The target was a four helix bundle protein from unclassified Planctomycetota.

Target sequence: MSGTSYRDLEVWQSSMDLAVECYNLTKEIPQGENDALAGQLQRTAASIPATIAKGQAMQNPKEFFNHLSIANGSVAELETYLQIAERLDYIDSDHIKQLKQKAETIAASISRLQKPFADKIQQ

Starting binder sequence: EVSLVPQMDVVFPFMEQLVDDDDEMEELAELYIKEHDGDGDSPEGKKVRKVIKERLKRRNDDDDDDD

Predicted structure:
């Protein structure tokens, strides 16, 4: 009953949830201060599921693999912004820990999807 | 609902584009199972392995007349 759609990828589903949580998180950042940080958090968080979806939709295994690598880079970028927000005391540390753990799980899931393709893509 | 079978259905067409031969398809499928289920002995891993064999059998039936 599954489709051949990125919507059936666990990593897409999880990264969508993470992106929504990050949008809600930016409400904790003081208004008028570091609007650039809130914007970067939102943009980077949304880019993770968007990049996964784009890669799958191109229907090309090399493009899928490459877009998964790009999405993984965006996960690391997001973690960096979360850490900055925590060090500035803009966001509750327990909330940050929760989101960083979800980001790490997503990065691991991206890697697990890439591994079956790695040797065939390299050649 | 979050199961390995629907996700495998998304990646299977990419595997088909990378390799053509059933042995290589089974090799890629075993790598997928190993990464998502370790030894593949869980109920989820066994379901994925069964689905892959059924899809390869169906693909071969379309190419060959024997069933």

All structures and binding effects described here were predicted computationally, and none was measured in an experiment.

In the first round, L to M at binder position 28 increased the predicted affinity relative to the starting sequence. The leucine, in the second helix, had rested against target K120. Methionine kept that contact and also reached target F117, probably owing to its longer, more flexible side chain, while binder E27 gained a salt bridge to K120. This variant became the parent sequence.

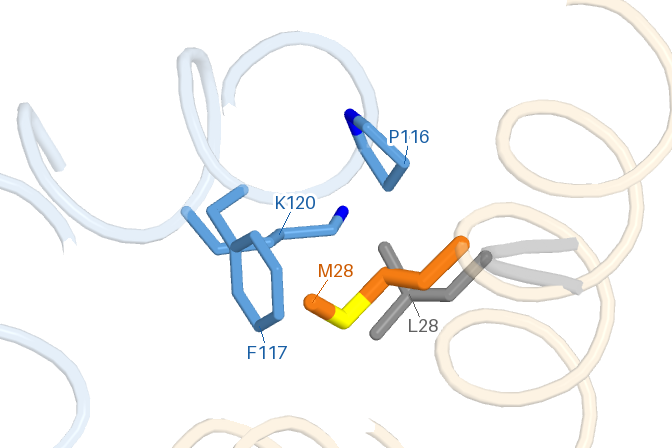
L to M at position 28, with the old side chain in gray, the new one in orange, and target P116, F117 and K120 in blue. Throughout, dashed lines are the polar contacts of just the one model drawn; the discussion ignores those that don't recur across predictions.

V to I at position 2 seemed to leave the modelled affinity where it was. Both residues lay against target E10 from the binder's N-terminal loop, so the added carbon found no new partner. The mutation was not kept.

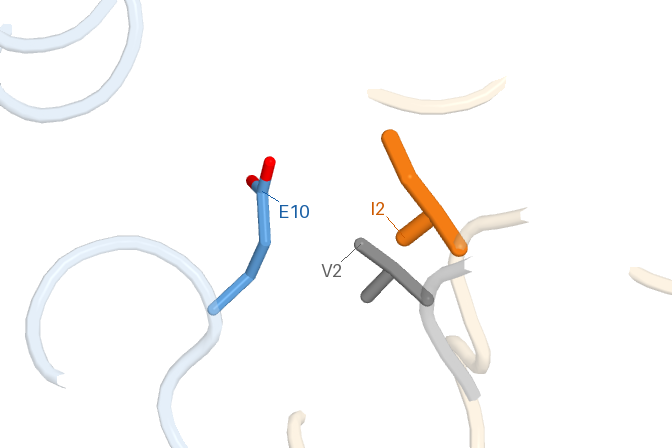
V to I at position 2, beside target E10.

With D to Q at position 67, the binder was predicted to be on par with the parent sequence, which was retained. This C-terminal residue made no lasting contact with the target, whether charged or neutral.

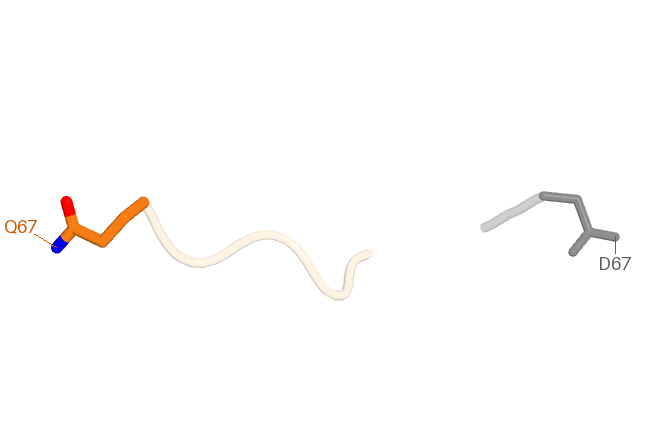
D to Q at position 67, with the old binder laid onto the new pose and no target residue near enough to draw.

The fourth round combined F to L at position 14 with H to N at position 36, and computed affinity was maintained. In the first helix, leucine preserved the phenylalanine's contacts with target Q59, N60, P61, F64 and F117 but lost Q56. In the second, asparagine only grazed target R112, where histidine had met both R112 and L113. Gains elsewhere may have compensated: binder M15 and Y32 reached target P116, and binder E35 formed a backbone hydrogen bond to R112. Neither mutation was adopted.

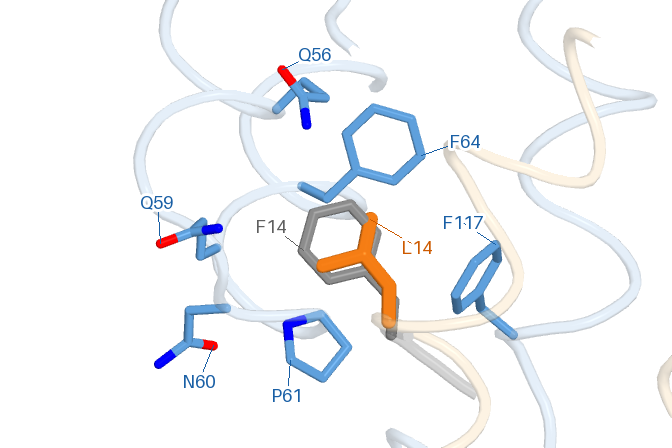
F to L at position 14, among target Q56, Q59, N60, P61, F64 and F117.

V to M at position 10 appeared to lower the predicted affinity and was discarded. Methionine kept this first-helix position's contacts with target T4, S5, L9 and Q56 and added F64, but binder V11 lost target F117. The site may suit a compact side chain better, despite the extra reach of a long one.

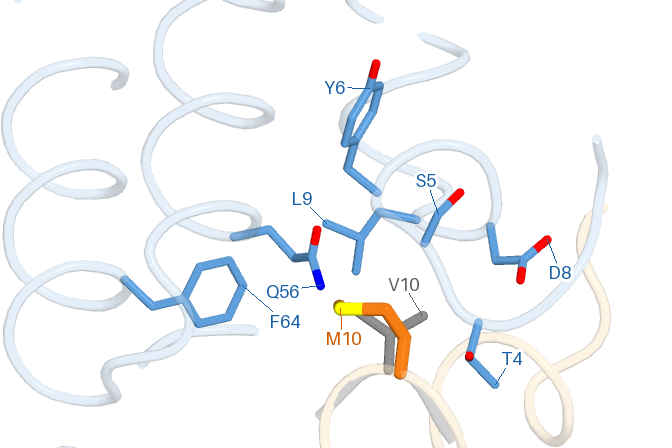
V to M at position 10, with target T4, S5, Y6, D8, L9, Q56 and F64.

The variant carrying M to F at position 15 was expected to bind more tightly than the parent sequence, and replaced it. Methionine had touched only target F117, whereas the ring also covered P116, plausibly because a flat aromatic face fits well against proline. Binder Q7, M28 and Y32 gained contacts with target E10, P116 and L113, respectively, while binder V11 lost target F117 and binder H36 lost target L113.

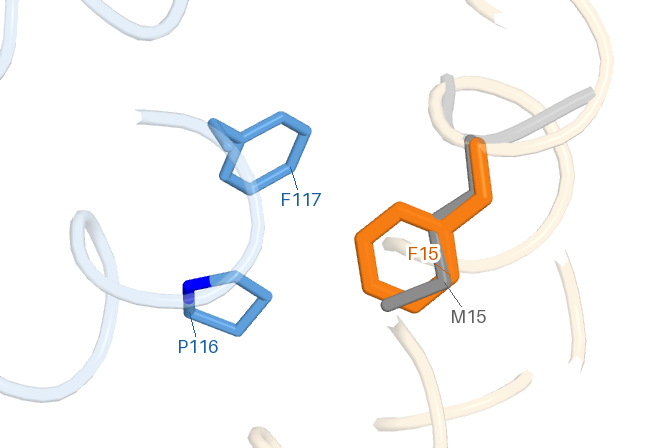
M to F at position 15, against target P116 and F117.

Following P to A at position 6, predicted affinity increased, and the mutation was carried forward. Both residues touched target D8, but binder V2 now met target D8 and Q13, while binder Q7 lost target L9. Alanine restores a backbone amide hydrogen and lifts the constraint of the proline ring, which may have let the first helix and the preceding loop settle differently.

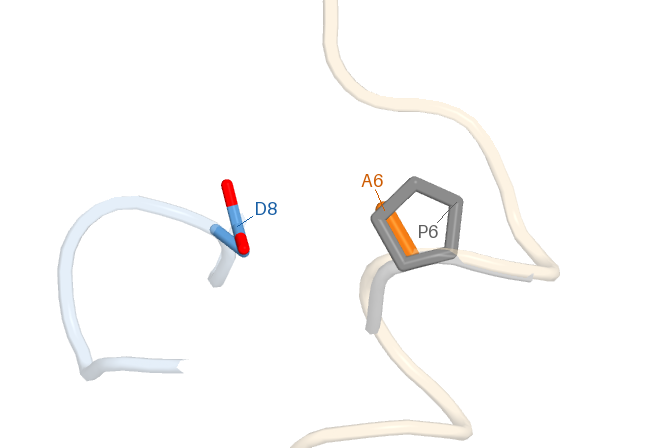
P to A at position 6, next to target D8.

In the eighth round, Q to K at position 17 apparently left the computed affinity unchanged. Like glutamine, lysine lay against target P61 and hydrogen bonded to the backbone of target Q59, suggesting that either long donor could serve at this first-helix site. Binder L18 lost target F117, and the parent sequence stood.

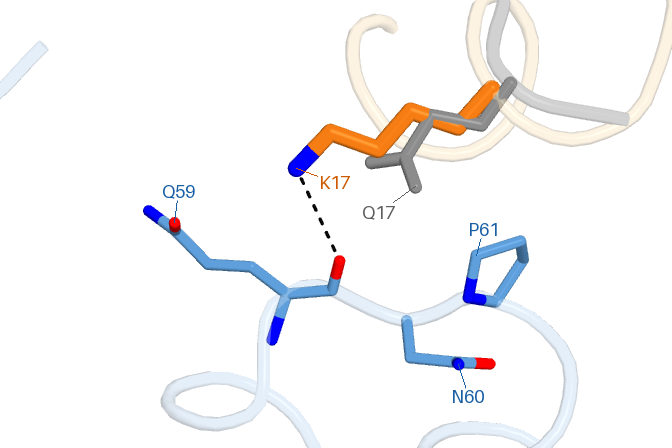
Q to K at position 17, with target Q59, N60 and P61.

H to N at position 36, now made alone, gave a binder predicted to match the parent sequence, and was not kept. Histidine had rested on target R112, whereas the smaller asparagine merely brushed R112 and L113. The histidine contact therefore seemed to contribute little.

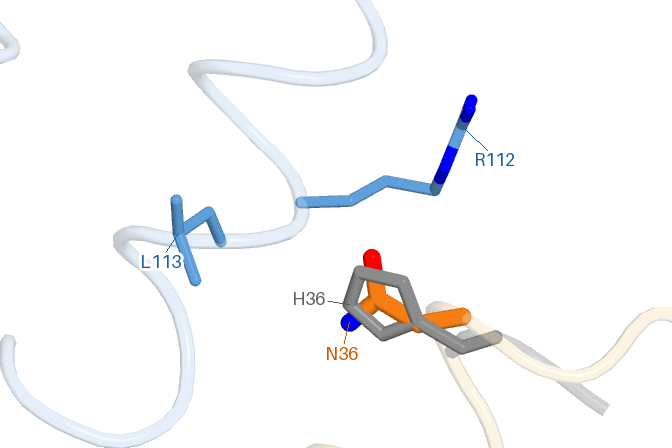
H to N at position 36, near target R112 and L113.

After F to I at position 14, modelled affinity decreased sharply, and the mutation was rejected. Isoleucine lost target N60 but kept the ring's other partners. Binder A6 and Y32 also lost target D8 and P116, respectively, although binder Q7 regained target L9. Since leucine had been tolerated in a paired mutation, the likelier difficulty was isoleucine's branching next to the backbone, rather than the missing ring.

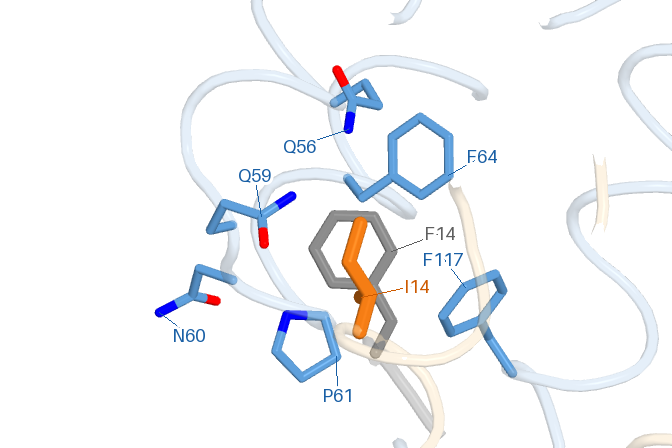
F to I at position 14, among target Q56, Q59, N60, P61, F64 and F117.

Y to L at position 32 seemed to leave the predicted affinity level with that of the parent sequence, which stayed in place. Leucine met target L113 and P116 from the second helix as tyrosine had, although binder H36 lost target R112. This nonpolar patch apparently did not require an aromatic partner.

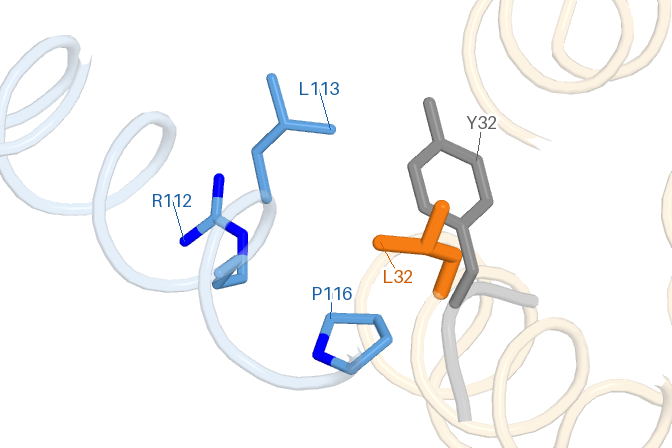
Y to L at position 32, with target R112, L113 and P116.

With E to F at position 24, the binder was predicted to be far looser than the parent sequence and was set aside. The glutamate, in the second helix, had formed a salt bridge with target K120, which phenylalanine cannot do. Loss of that charge pair was a plausible cause, but the variant could not be placed reliably on the target, so its contacts remained unknown.

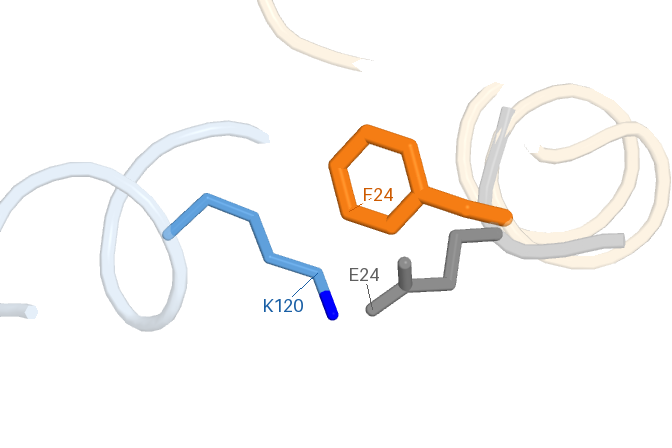
E to F at position 24, with the variant laid onto the earlier design's pose beside target K120.

Computed affinity was maintained after V to A at position 2, and the valine stayed. Alanine exchanged contacts with target D8 and Q13 for a contact with E10 and a backbone hydrogen bond to Q13, while binder Q7 recovered target L9. The loop seemed able to adopt alternative arrangements of similar merit.

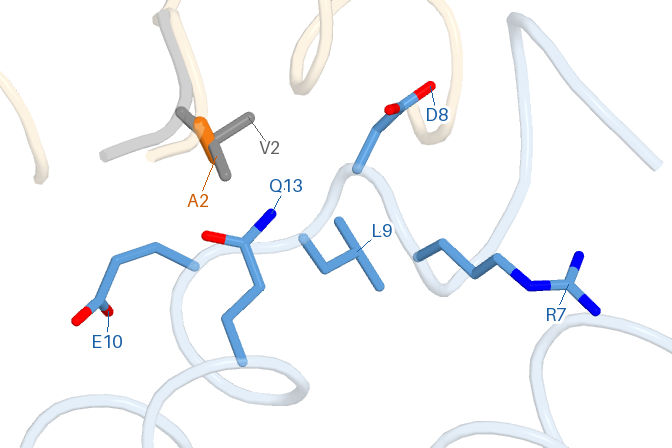
V to A at position 2, with target R7, D8, L9, E10 and Q13.

The fourteenth round paired V to I at position 2 with Y to F at position 32, which together appeared to raise the predicted affinity. Isoleucine kept target D8 and Q13 and added both a contact and a backbone hydrogen bond with E10, and binder Q7 regained target L9. Phenylalanine held target L113 and P116 without tyrosine's hydroxyl, perhaps suiting that nonpolar surface. The isoleucine had been neutral in an earlier parent sequence and the phenylalanine was never tried alone, so neither could be credited separately. Both were carried forward.

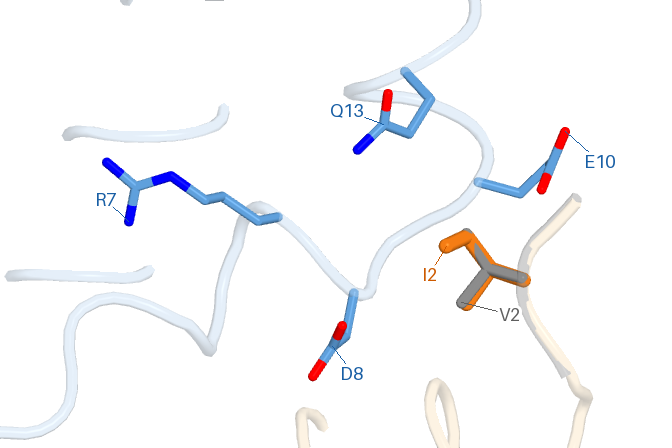
V to I at position 2, with target R7, D8, E10 and Q13.

A variant with E to P at position 27 and E to L at position 35 was expected to bind more loosely than the parent sequence, and was dropped. Proline gave up the salt bridge to target K120, while leucine kept the contacts with target R112 and K115 but offered them no opposite charge. Binder M28 and F32 lost target F117 and P116, respectively, possibly because proline distorted the second helix. Either mutation could have been responsible.

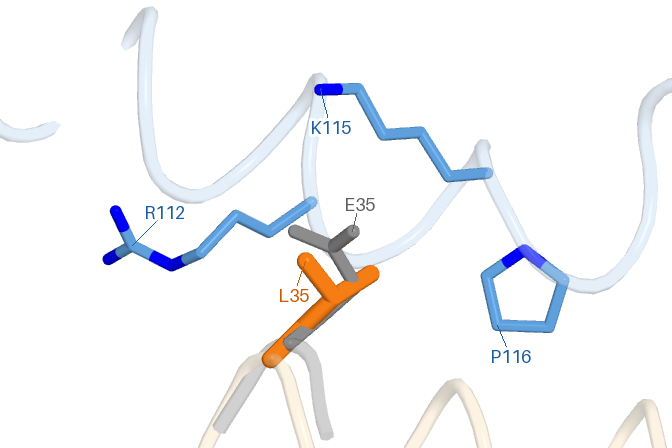
E to L at position 35, with target R112, K115 and P116.

Following F to W at position 14 and Q to S at position 17, predicted affinity fell steeply, and neither was kept. The bulkier tryptophan lost target N60, while the short serine lost the hydrogen bond to target Q59 and scarcely reached P61. Target F117 gained binder V11 but lost binder M28. A poorly fitting ring, the missing bond, or both might explain the result.

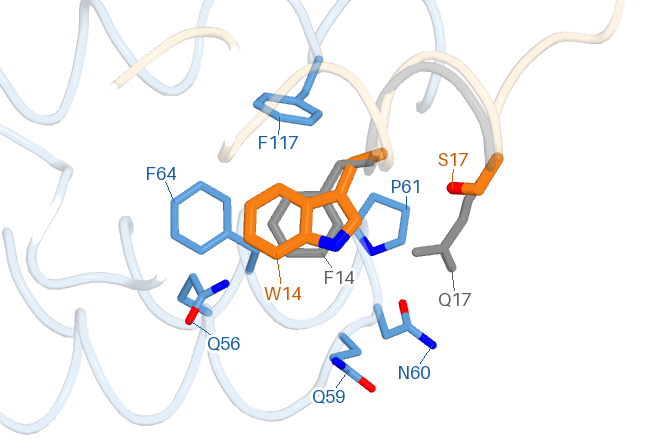
F to W at position 14 and Q to S at position 17, with target Q56, Q59, N60, P61, F64 and F117.

L to T at position 31 seemed to leave the modelled affinity where it was, and was not adopted. The smaller, more polar threonine still met target K115 and P116 from the second helix, suggesting a tolerant site, although binder Q7 lost target L9.

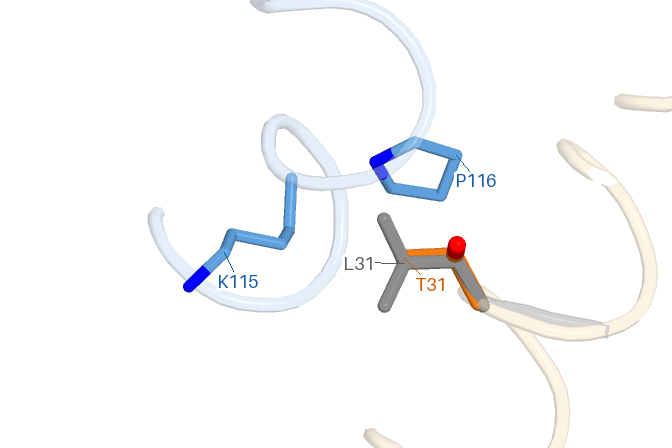
L to T at position 31, beside target K115 and P116.

The best design came from the fourteenth round and differed from the start at I2, A6, F15, M28 and F32. It was predicted to bind far better than the starting sequence, with a confidently modelled interface.

Final binder sequence: EISLVAQMDVVFPFFEQLVDDDDEMEEMAELFIKEHDGDGDSPEGKKVRKVIKERLKRRNDDDDDDD

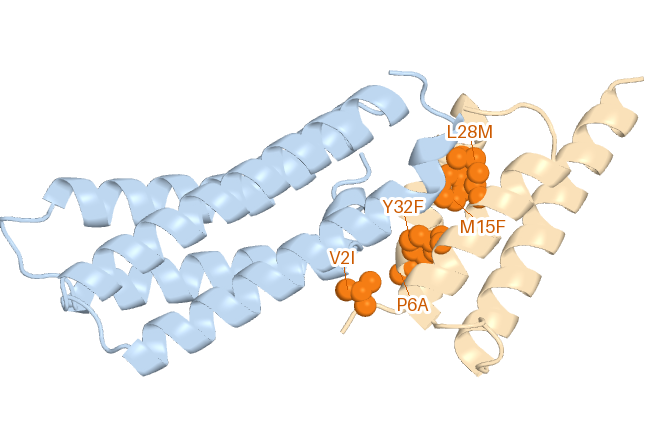
The whole final complex, with the target in pale blue, the binder in pale orange, and side chains that differ from the start as orange spheres.

Overall, the predictions favored a binder that covered target L113, P116 and F117 with hydrophobic side chains, supplied by F15, L18, M28 and F32, and that offered the acidic E24 and E27 to target K120. Along the first helix they favored alanine over proline at position 6, a compact valine at 10, phenylalanine (or possibly leucine) at 14 against the surface around target P61 and F64, and a long hydrogen bond donor at 17. Binder positions 2, 31, 36 and 67 tolerated the substitutions tried. The changes to avoid were methionine at 10, isoleucine at 14 and phenylalanine at 24, along with the pairings of tryptophan at 14 with serine at 17 and of proline at 27 with leucine at 35.